# Mutating a nanobody against a bacterial glycosyltransferase

Target, a bacterial glycosyltransferase: KYIGILSRFQKRPFLKVFDYMVLLSGPEPQRSLLEDILLKSFRNTTQKVLFVRGIFSEEELENNNPNISIKNLLLGADLEEALNSSEVIISRPGYTTLMDLAKLQKKAFFIPTPGQPEQKYLAKRLQKQEMAPFCQQEEFAIQKLEKLKEYPALQDTGFGFDRSSLFGLFEGK

Starting nanobody, numbered sequentially along the chain: QVQLVESGGALVQPGGSLRLSCAASGFAVSDYSSRWYRQAPGKEREWVAGMLKITGDTSYEDSVKGRFTISRDDARNTVYLQMNSLKPEDTAVYYCNVKGDREYWGQGTQVTVSS

In silico complex, binder last:
């Protein structure tokens, strides 16, 4: 149960390390399916990627590309540091994630979960408002990331984006 | 109890080298991301170099890249900044900083580069 905590994170003087941070979340099987798509897509990358799997596991996923760092889970200060150290965040368009990324003024590329129309609706709205691009999970290819050139970083003060309106989805509790 | 203490600042000629040290007590530096900042008179404090806790990766502000190197010695609980090819523009008070669930700052060490 979340209440009253809108932002746990602070924008920090930037320690730029990663070109991309993949931040996976949500239930199986879609988490694993997106993981497979993204790992395959980044397999031969020369850019620095931090890949956060969003799982509780002691098993480490093996990786042969030194440009990709893989973590099962990051929380709290470790997550905040990772976000602040990454230029672009690739994630599901969840409300909490969106608020965190806007507070940190990150560029974002969203991939809605198949079968979750609210995520798809939010992603379409963000793209229409010129805040962040997206694509459907099955359509992802590295070339889709070039859309990011057309978008600024998300902004805390909004581009007509009403944080109270988005936050209101949770206040119904 | 918790403390960061910088040392190694000095007056040096352009082109010279210095190594700054940042000794920690009361906590292990390996539990934190380590950073160096600097502040010239009348200017805002600016980030210079950092080392991420989660991956160990380092990064540098563009004007020092290739000249400065951040490193860490866990046995001595100390963070270093090796500064080579120093320029007058590097003159500043240099601050050590660590960040995790808490954030700690040292009090700074003066580096002056002049002929």
């Amino acid at each position: 149960k979340y209440i009253g905590i809108l932002s746990r994170f602070q924008k920090r003087p930037f320690l730029k390390v990663f070109d991309y941070m993949v931040l996976l979340s949500g239930p199986e099987p879609q988490r694993s399916l997106l993981e497979d798509i993204l790992l395959k897509s980044f397999r031969n990358t020369t850019q620095k990627v931090l890949f956060v799997r969003g799982i509780f596991s002691e098993e480490e996923l093996e990786n042969n590309n030194p440009n990709i760092s893989i973590k099962n889970l990051l929380l709290g200060a470790d997550l905040e540091e990772a976000l602040n150290s990454s230029e672009v965040i690739i994630s599901r368009p969840g409300y909490t994630t969106l608020m965190d990324l806007a507070k940190l003024q990150k560029k974002a590329f969203f991939i809605p979960t198949p079968g979750q129309p609210e995520q798809k609706y939010l992603a379409k709205r963000l793209q229409k408002q010129e805040m962040a691009p997206f694509c459907q999970q099955e359509e992802f290819a590295i070339q889709k990331l070039e859309k990011l050139k057309e978008y600024p970083a998300l902004q805390d003060t909004g581009f007509g984006f009403d944080r109270s309106s988005l936050f209101g989805l949770f206040e119904g509790k | 109890q918790v403390q960061l203490v910088e040392s190694g600042g000095a007056l040096v000629q352009p082109g010279g080298s210095l190594r700054l040290s940042c000794a920690a007590s009361g906590f292990a530096v390996s539990d934190y991301s380590s950073r160096w900042y600097r502040q010239a008179p009348g200017k805002e404090r600016e980030w210079v170099a950092g080392m991420l806790k989660i991956t160990g990766d380092t990064s540098y502000e563009d004007s020092v890249k290739g000249r400065f190197t951040i490193s860490r010695d866990d046995a001595r609980n100390t963070v270093y900044l090796q500064m080579n090819s120093l320029k007058p523009e590097d003159t500043a008070v240099y601050y050590c900083n660590v960040k995790g669930d808490r954030e700690y700052w040292g009090q700074g060490t003066q580096v002056t580069v002049s002929s």

All structures and binding effects here are computed predictions that only experiments could confirm.

## Design 1

What does p.Ser59Thr + p.Gly100His do to the starting nanobody?

Prediction: The modelled interaction gets stronger, making this the running best. In CDR2, Thr59 keeps serine's hydrogen bond to the backbone of target Lys16 and, with an extra methyl group, packs against target Leu15 and Val17. In CDR3, where glycine only grazed target Ala77, His100 rests on it and hydrogen-bonds to target Asp78. Binder residues 53 and 54 also gain backbone hydrogen bonds to target Glu81. Either mutation could be responsible.

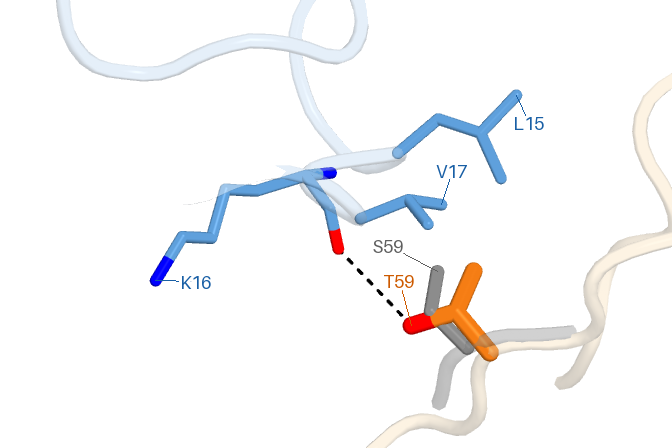
The p.Ser59Thr site by target Leu15, Lys16 and Val17, with the old side chain gray, the new orange and target residues blue. Only one of the repeated predictions is pictured each time, with dashes for its possible hydrogen bonds; the text counts only contacts that most of the models share.

## Design 2

How does the running best respond to p.Lys53Ser + p.Asp101Tyr?

Prediction: The modelled interaction becomes much weaker, with no reliable pose. Serine is short and neutral, so it cannot replace the salt bridge from CDR2's Lys53 to target Asp78. Tyrosine also adds bulk in CDR3, where Asp101 only brushed target Ala77.

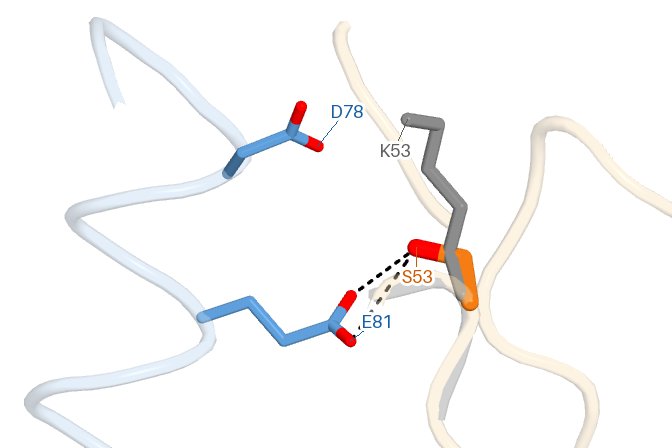
The p.Lys53Ser site with target Asp78 and Glu81.

## Design 3

What follows from p.Lys53Gly + p.Thr59Phe?

Prediction: A far weaker modelled interaction, and no settled placement. Glycine removes the positive charge facing target Asp78. Phenylalanine lacks Thr59's hydroxyl and may be too large to fit beside target Leu15 and Val17.

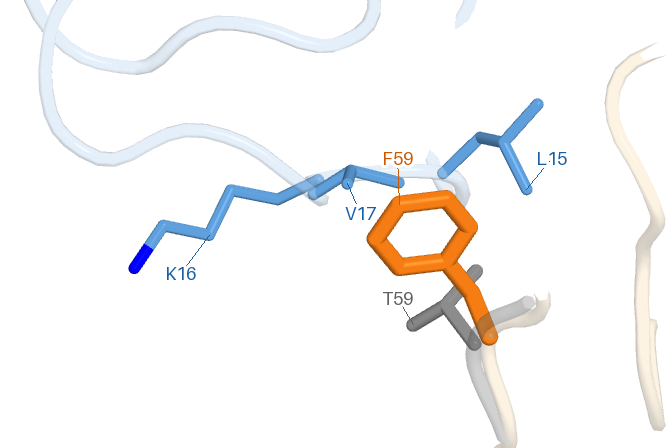
The p.Thr59Phe variant overlaid on the earlier pose, by target Leu15, Lys16 and Val17.

## Design 4

Where does p.Leu52Pro + p.Lys99Arg lead?

Prediction: The modelled interaction weakens sharply, leaving the pose uncertain. Leu52 in CDR2 contacts target Leu15, Val17, Phe18, Glu81 and Ser85, spanning a loop and a helix. Proline probably cannot fill that space and may distort the backbone. In CDR3, arginine retains Lys99's positive charge, which lay near target Arg12.

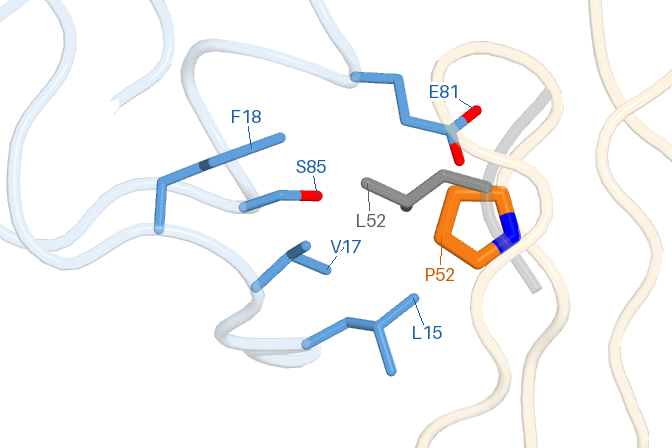
The p.Leu52Pro site among target Leu15, Val17, Phe18, Glu81 and Ser85.

## Design 5

What happens with p.Ile54Pro + p.Lys99Arg?

Prediction: The modelled interaction gets much weaker, and the pose shifts. Pro54 in CDR2 still touches target Leu74, Asp78 and Glu81, but loses isoleucine's contact with Ala82 and its backbone hydrogen bonds to Lys71 and Glu81. Proline's missing backbone NH may contribute. Binder Arg99 sits against target Arg12 as lysine did, and new packing by binder Thr55 and Asp57 does not compensate.

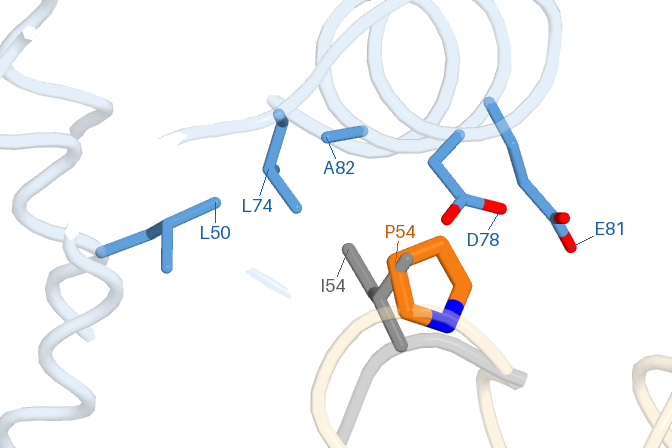
The p.Ile54Pro site with target Leu74, Asp78, Glu81 and Ala82.

## Design 6

What is the effect of p.Leu52Lys + p.Ile54Tyr?

Prediction: The modelled interaction is far weaker, with no dependable pose. Lysine brings a charge to where leucine lay against hydrophobic target Val17 and Phe18. Tyrosine may crowd isoleucine's place beside target Leu74 and Ala82.

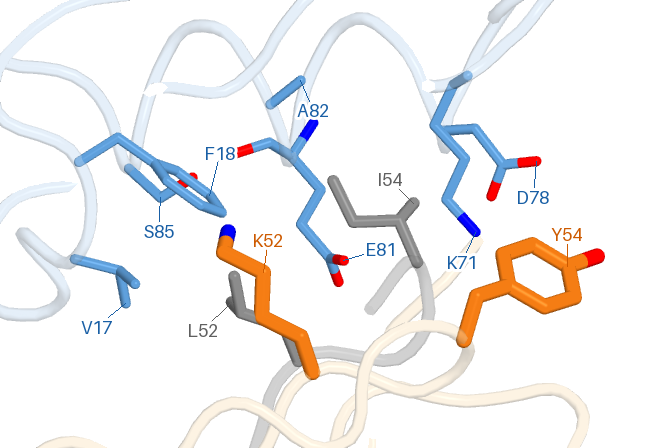
The p.Leu52Lys + p.Ile54Tyr variant overlaid on the earlier pose, near target Val17, Phe18, Glu81 and Ala82.

## Design 7

How does p.Thr55Asn + p.Thr59Met fare?

Prediction: A large weakening of the modelled interaction leaves the placement unclear. Asparagine offers a more polar surface where CDR2's Thr55 packed against target Phe18. Methionine is longer than Thr59 and has no hydroxyl to offer the backbone of target Lys16.

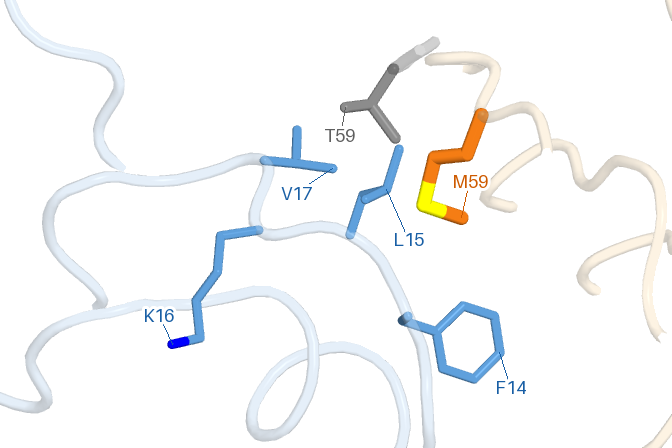
The p.Thr59Met site by target Phe14, Leu15, Lys16 and Val17.

## Design 8

What comes of p.Leu52Met + p.Thr55Ser?

Prediction: The modelled interaction turns much weaker, and no trustworthy pose emerges. Both mutations are conservative, but both alter side chains touching target Phe18: methionine changes leucine's shape, and serine drops threonine's methyl. This patch may require a close fit.

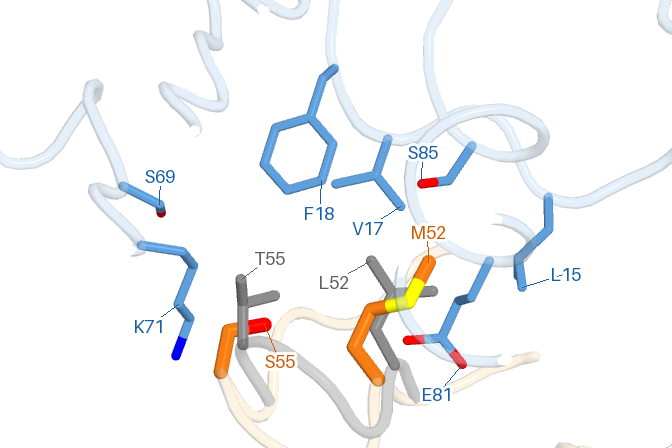
The p.Leu52Met + p.Thr55Ser variant overlaid on the earlier pose, near target Val17, Phe18 and Glu81.

## Design 9

What does p.Ser33Ala + p.Arg35Ala change?

Prediction: The modelled interaction strengthens, and this becomes the running best. In CDR1, Ala33 grazes target Glu81 as serine did, while Ala35 gives up arginine's faint contact with target Leu15. Binder Leu52 also loses contact with that leucine. The contacts do not explain the gain.

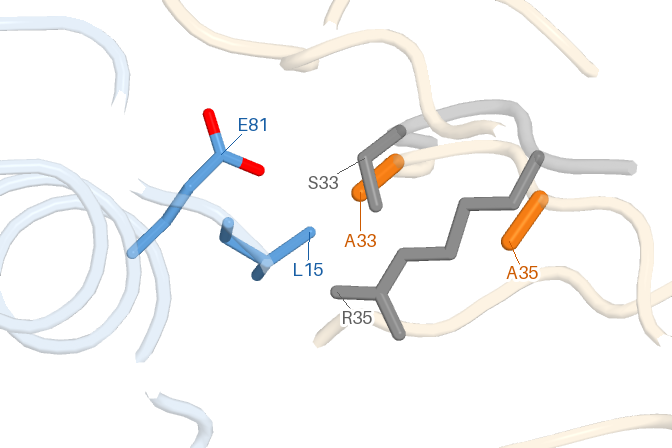
The p.Ser33Ala + p.Arg35Ala sites with target Leu15 and Glu81.

## Design 10

How does the running best take p.Lys53His + p.Asp101Ile?

Prediction: The modelled interaction gets far weaker, without a reliable pose. Histidine is shorter than lysine and usually neutral, so it is probably a poor salt-bridge partner for target Asp78. Isoleucine meanwhile replaces a negative charge near target Ala77 with a hydrophobic group.

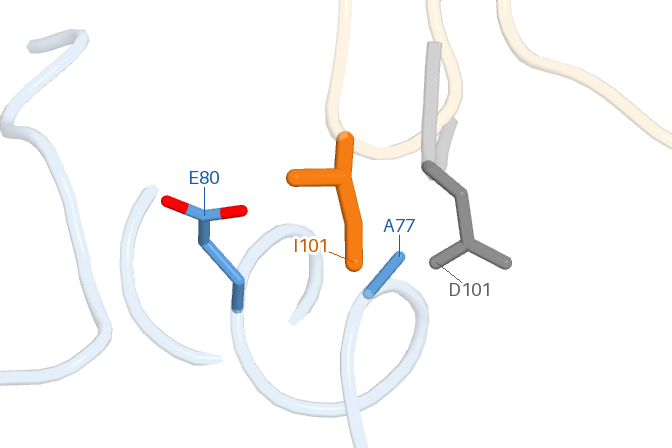
The p.Asp101Ile variant overlaid on the earlier pose, by target Ala77 and Glu80.

## Design 11

What results from p.Leu52Phe + p.Asp57Leu?

Prediction: A much weaker modelled interaction, with the pose unresolved. Phenylalanine may overfill leucine's space between target Phe18 and Glu81. In CDR2, Leu57 could in principle pack on target Val17 as aspartate did, but cannot keep the salt bridge to target Lys48.

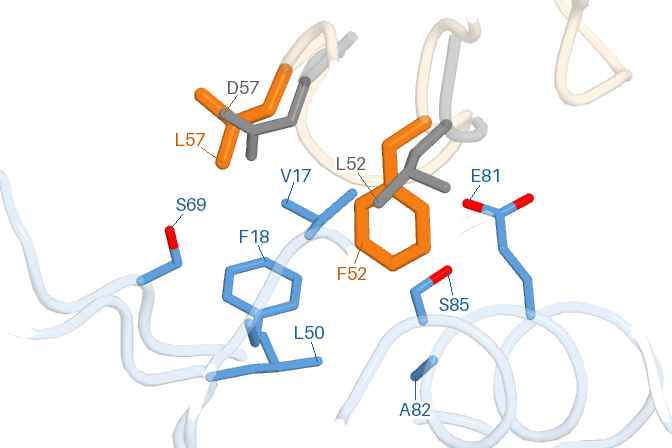
The p.Leu52Phe + p.Asp57Leu sites near target Val17, Phe18, Leu50 and Glu81.

## Design 12

What happens with p.Thr55Ser + p.Asn97Glu?

Prediction: The modelled interaction gets weaker. In CDR3, Glu97 forms a salt bridge to target Arg12, where asparagine had no lasting contact. However, binder Ser55 only skims target Phe18. The lost methyl packing may outweigh the new charge pair, though glutamate could carry its own cost.

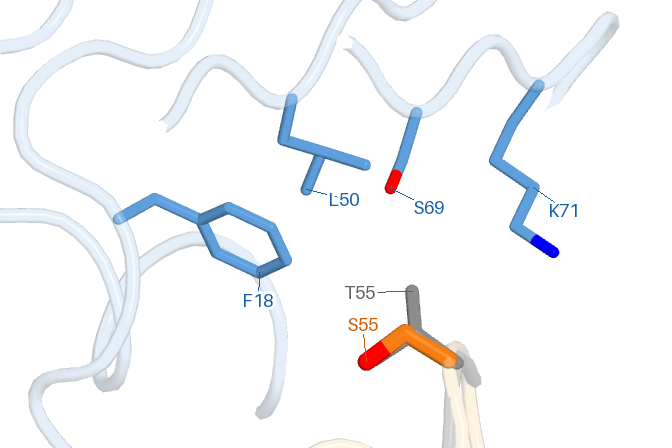
The p.Thr55Ser site with target Phe18, Leu50, Ser69 and Lys71.

## Design 13

Where does p.Thr55Trp + p.His100Ile lead?

Prediction: The modelled interaction weakens greatly, and the placement is uncertain. Tryptophan may be too bulky for threonine's spot against target Phe18. Isoleucine could cover target Ala77, but cannot reproduce histidine's hydrogen bond to target Asp78.

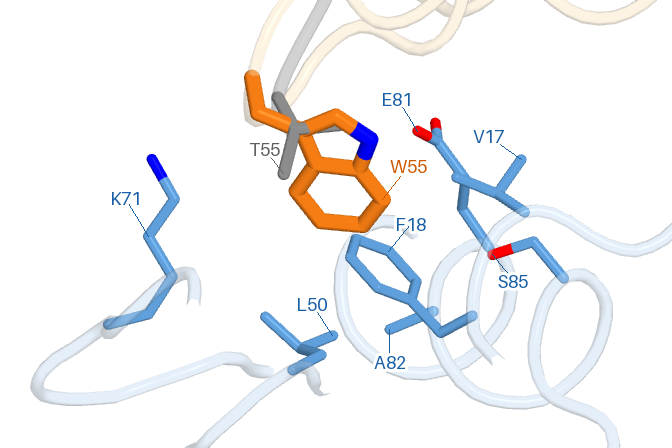
The p.Thr55Trp site near target Val17, Phe18, Leu50 and Lys71.

## Design 14

How does p.Leu52Pro + p.Asp57Tyr fare?

Prediction: The modelled interaction is much weaker, with no convincing pose. Proline probably sacrifices leucine's packing against target Val17 and Phe18, while tyrosine removes the negative charge paired with target Lys48.

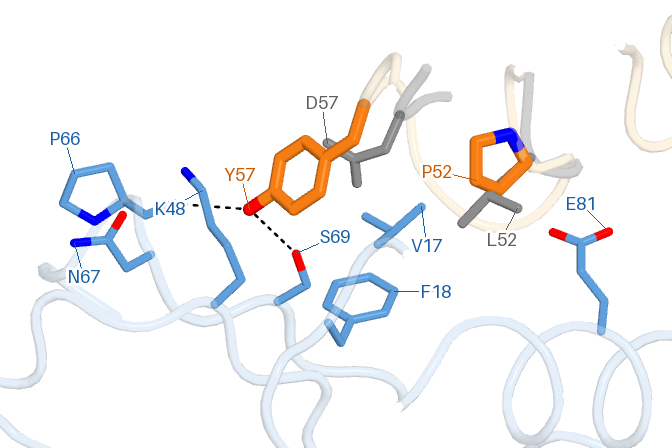
The p.Leu52Pro + p.Asp57Tyr sites near target Val17, Phe18, Lys48 and Glu81.

## Design 15

What follows from p.Asp57Glu + p.Asp101Gly?

Prediction: A weaker modelled interaction. Binder Glu57 keeps the salt bridge to target Lys48, still packs on Val17 and now reaches Phe18. Binder Gly101 brushes target Ala77 as aspartate did. These contacts do not account for the loss, though glycine might loosen CDR3.

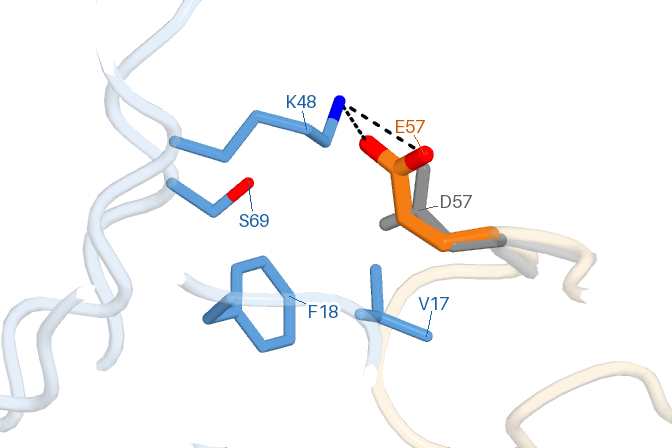
The p.Asp57Glu site with target Val17, Phe18, Lys48 and Ser69.

## Design 16

What is the effect of p.Leu52Phe + p.Asp101Gly?

Prediction: The modelled interaction becomes far weaker, and no pose is dependable. Design 15 also carried Gly101 yet kept its pose and lost less. That points toward binder Phe52, whose ring may not fit between target Phe18 and Glu81.

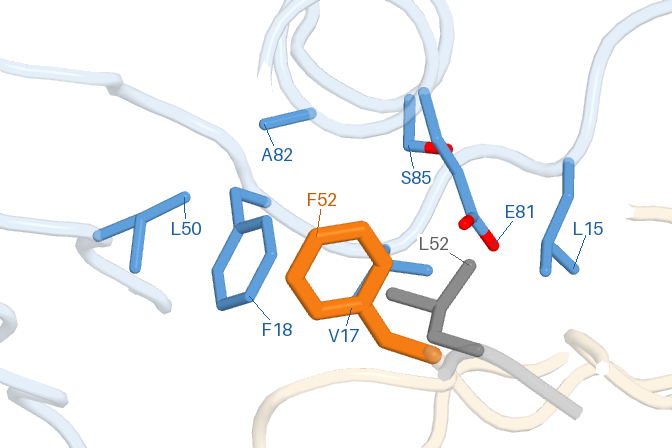
The p.Leu52Phe site among target Val17, Phe18, Glu81 and Ser85.

## Design 17

What comes of p.Lys53Arg + p.Lys99Arg?

Prediction: The modelled interaction gets stronger, giving a new running best. Binder Arg53 keeps the salt bridge to target Asp78 and the backbone hydrogen bond to Glu81. It no longer packs against Asp78, but binder His100 now does. Binder Arg99 rests on target Arg12 despite their like charges. Arginine's broad charged tip may suit the carboxylate of Asp78, but neither mutation is tested alone.

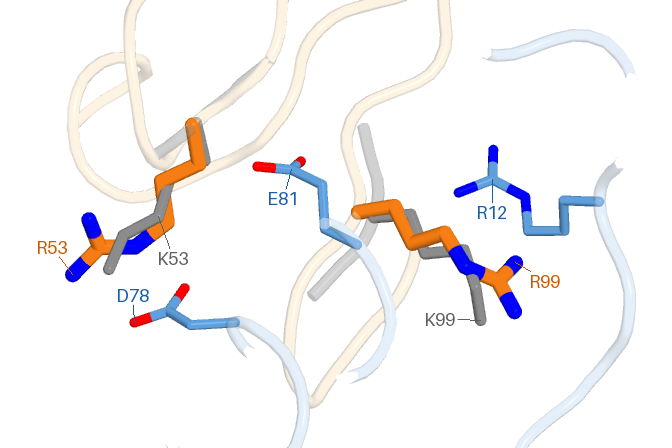
The p.Lys53Arg + p.Lys99Arg sites with target Arg12, Asp78 and Glu81.

## What the predictions favor

Design 17 is the overall best, with a confidently predicted interface and a much stronger modelled interaction than the start. It carries p.Ser33Ala + p.Arg35Ala + p.Lys53Arg + p.Ser59Thr + p.Lys99Arg + p.Gly100His.

Final sequence: QVQLVESGGALVQPGGSLRLSCAASGFAVSDYASAWYRQAPGKEREWVAGMLRITGDTTYEDSVKGRFTISRDDARNTVYLQMNSLKPEDTAVYYCNVRHDREYWGQGTQVTVSS

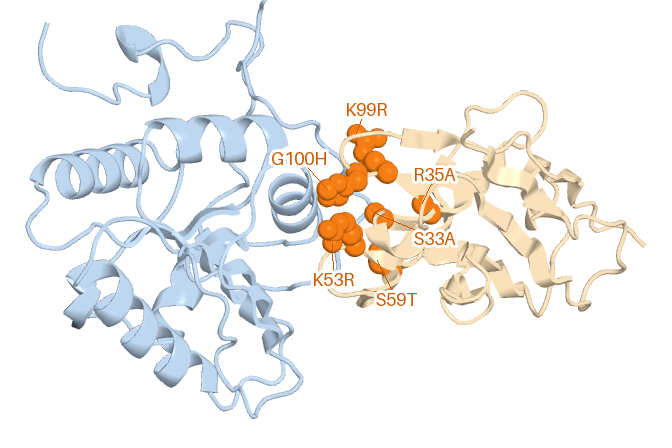
The final complex, with the target pale blue, the binder pale orange and side chains that differ from the start as orange spheres.

Because the mutations come in pairs, preferences at single positions are inferences. CDR2 carries most of the interface. Against the target loop from Phe14 to Phe18, the predictions favor closely fitted side chains: leucine at binder position 52, threonine at 55 for packing, and threonine at 59 for both packing and a hydrogen bond. Framework Trp47 also lies against this loop.

Along the target helix bearing Asp78 and Glu81, they favor a long, positive side chain at binder position 53, isoleucine with its backbone hydrogen bonds at 54, and a hydrogen-bonding histidine at 100. Binder Asp57 supplies the negative partner for target Lys48, and alanines at binder positions 33 and 35 and arginine at 99 are accommodated.

The predictions argue against replacing binder Leu52, putting proline at 52 or 54, adding aromatic bulk to CDR2, or removing the charges at 53 and 57. An added contact, even a salt bridge, does not guarantee a stronger modelled interaction.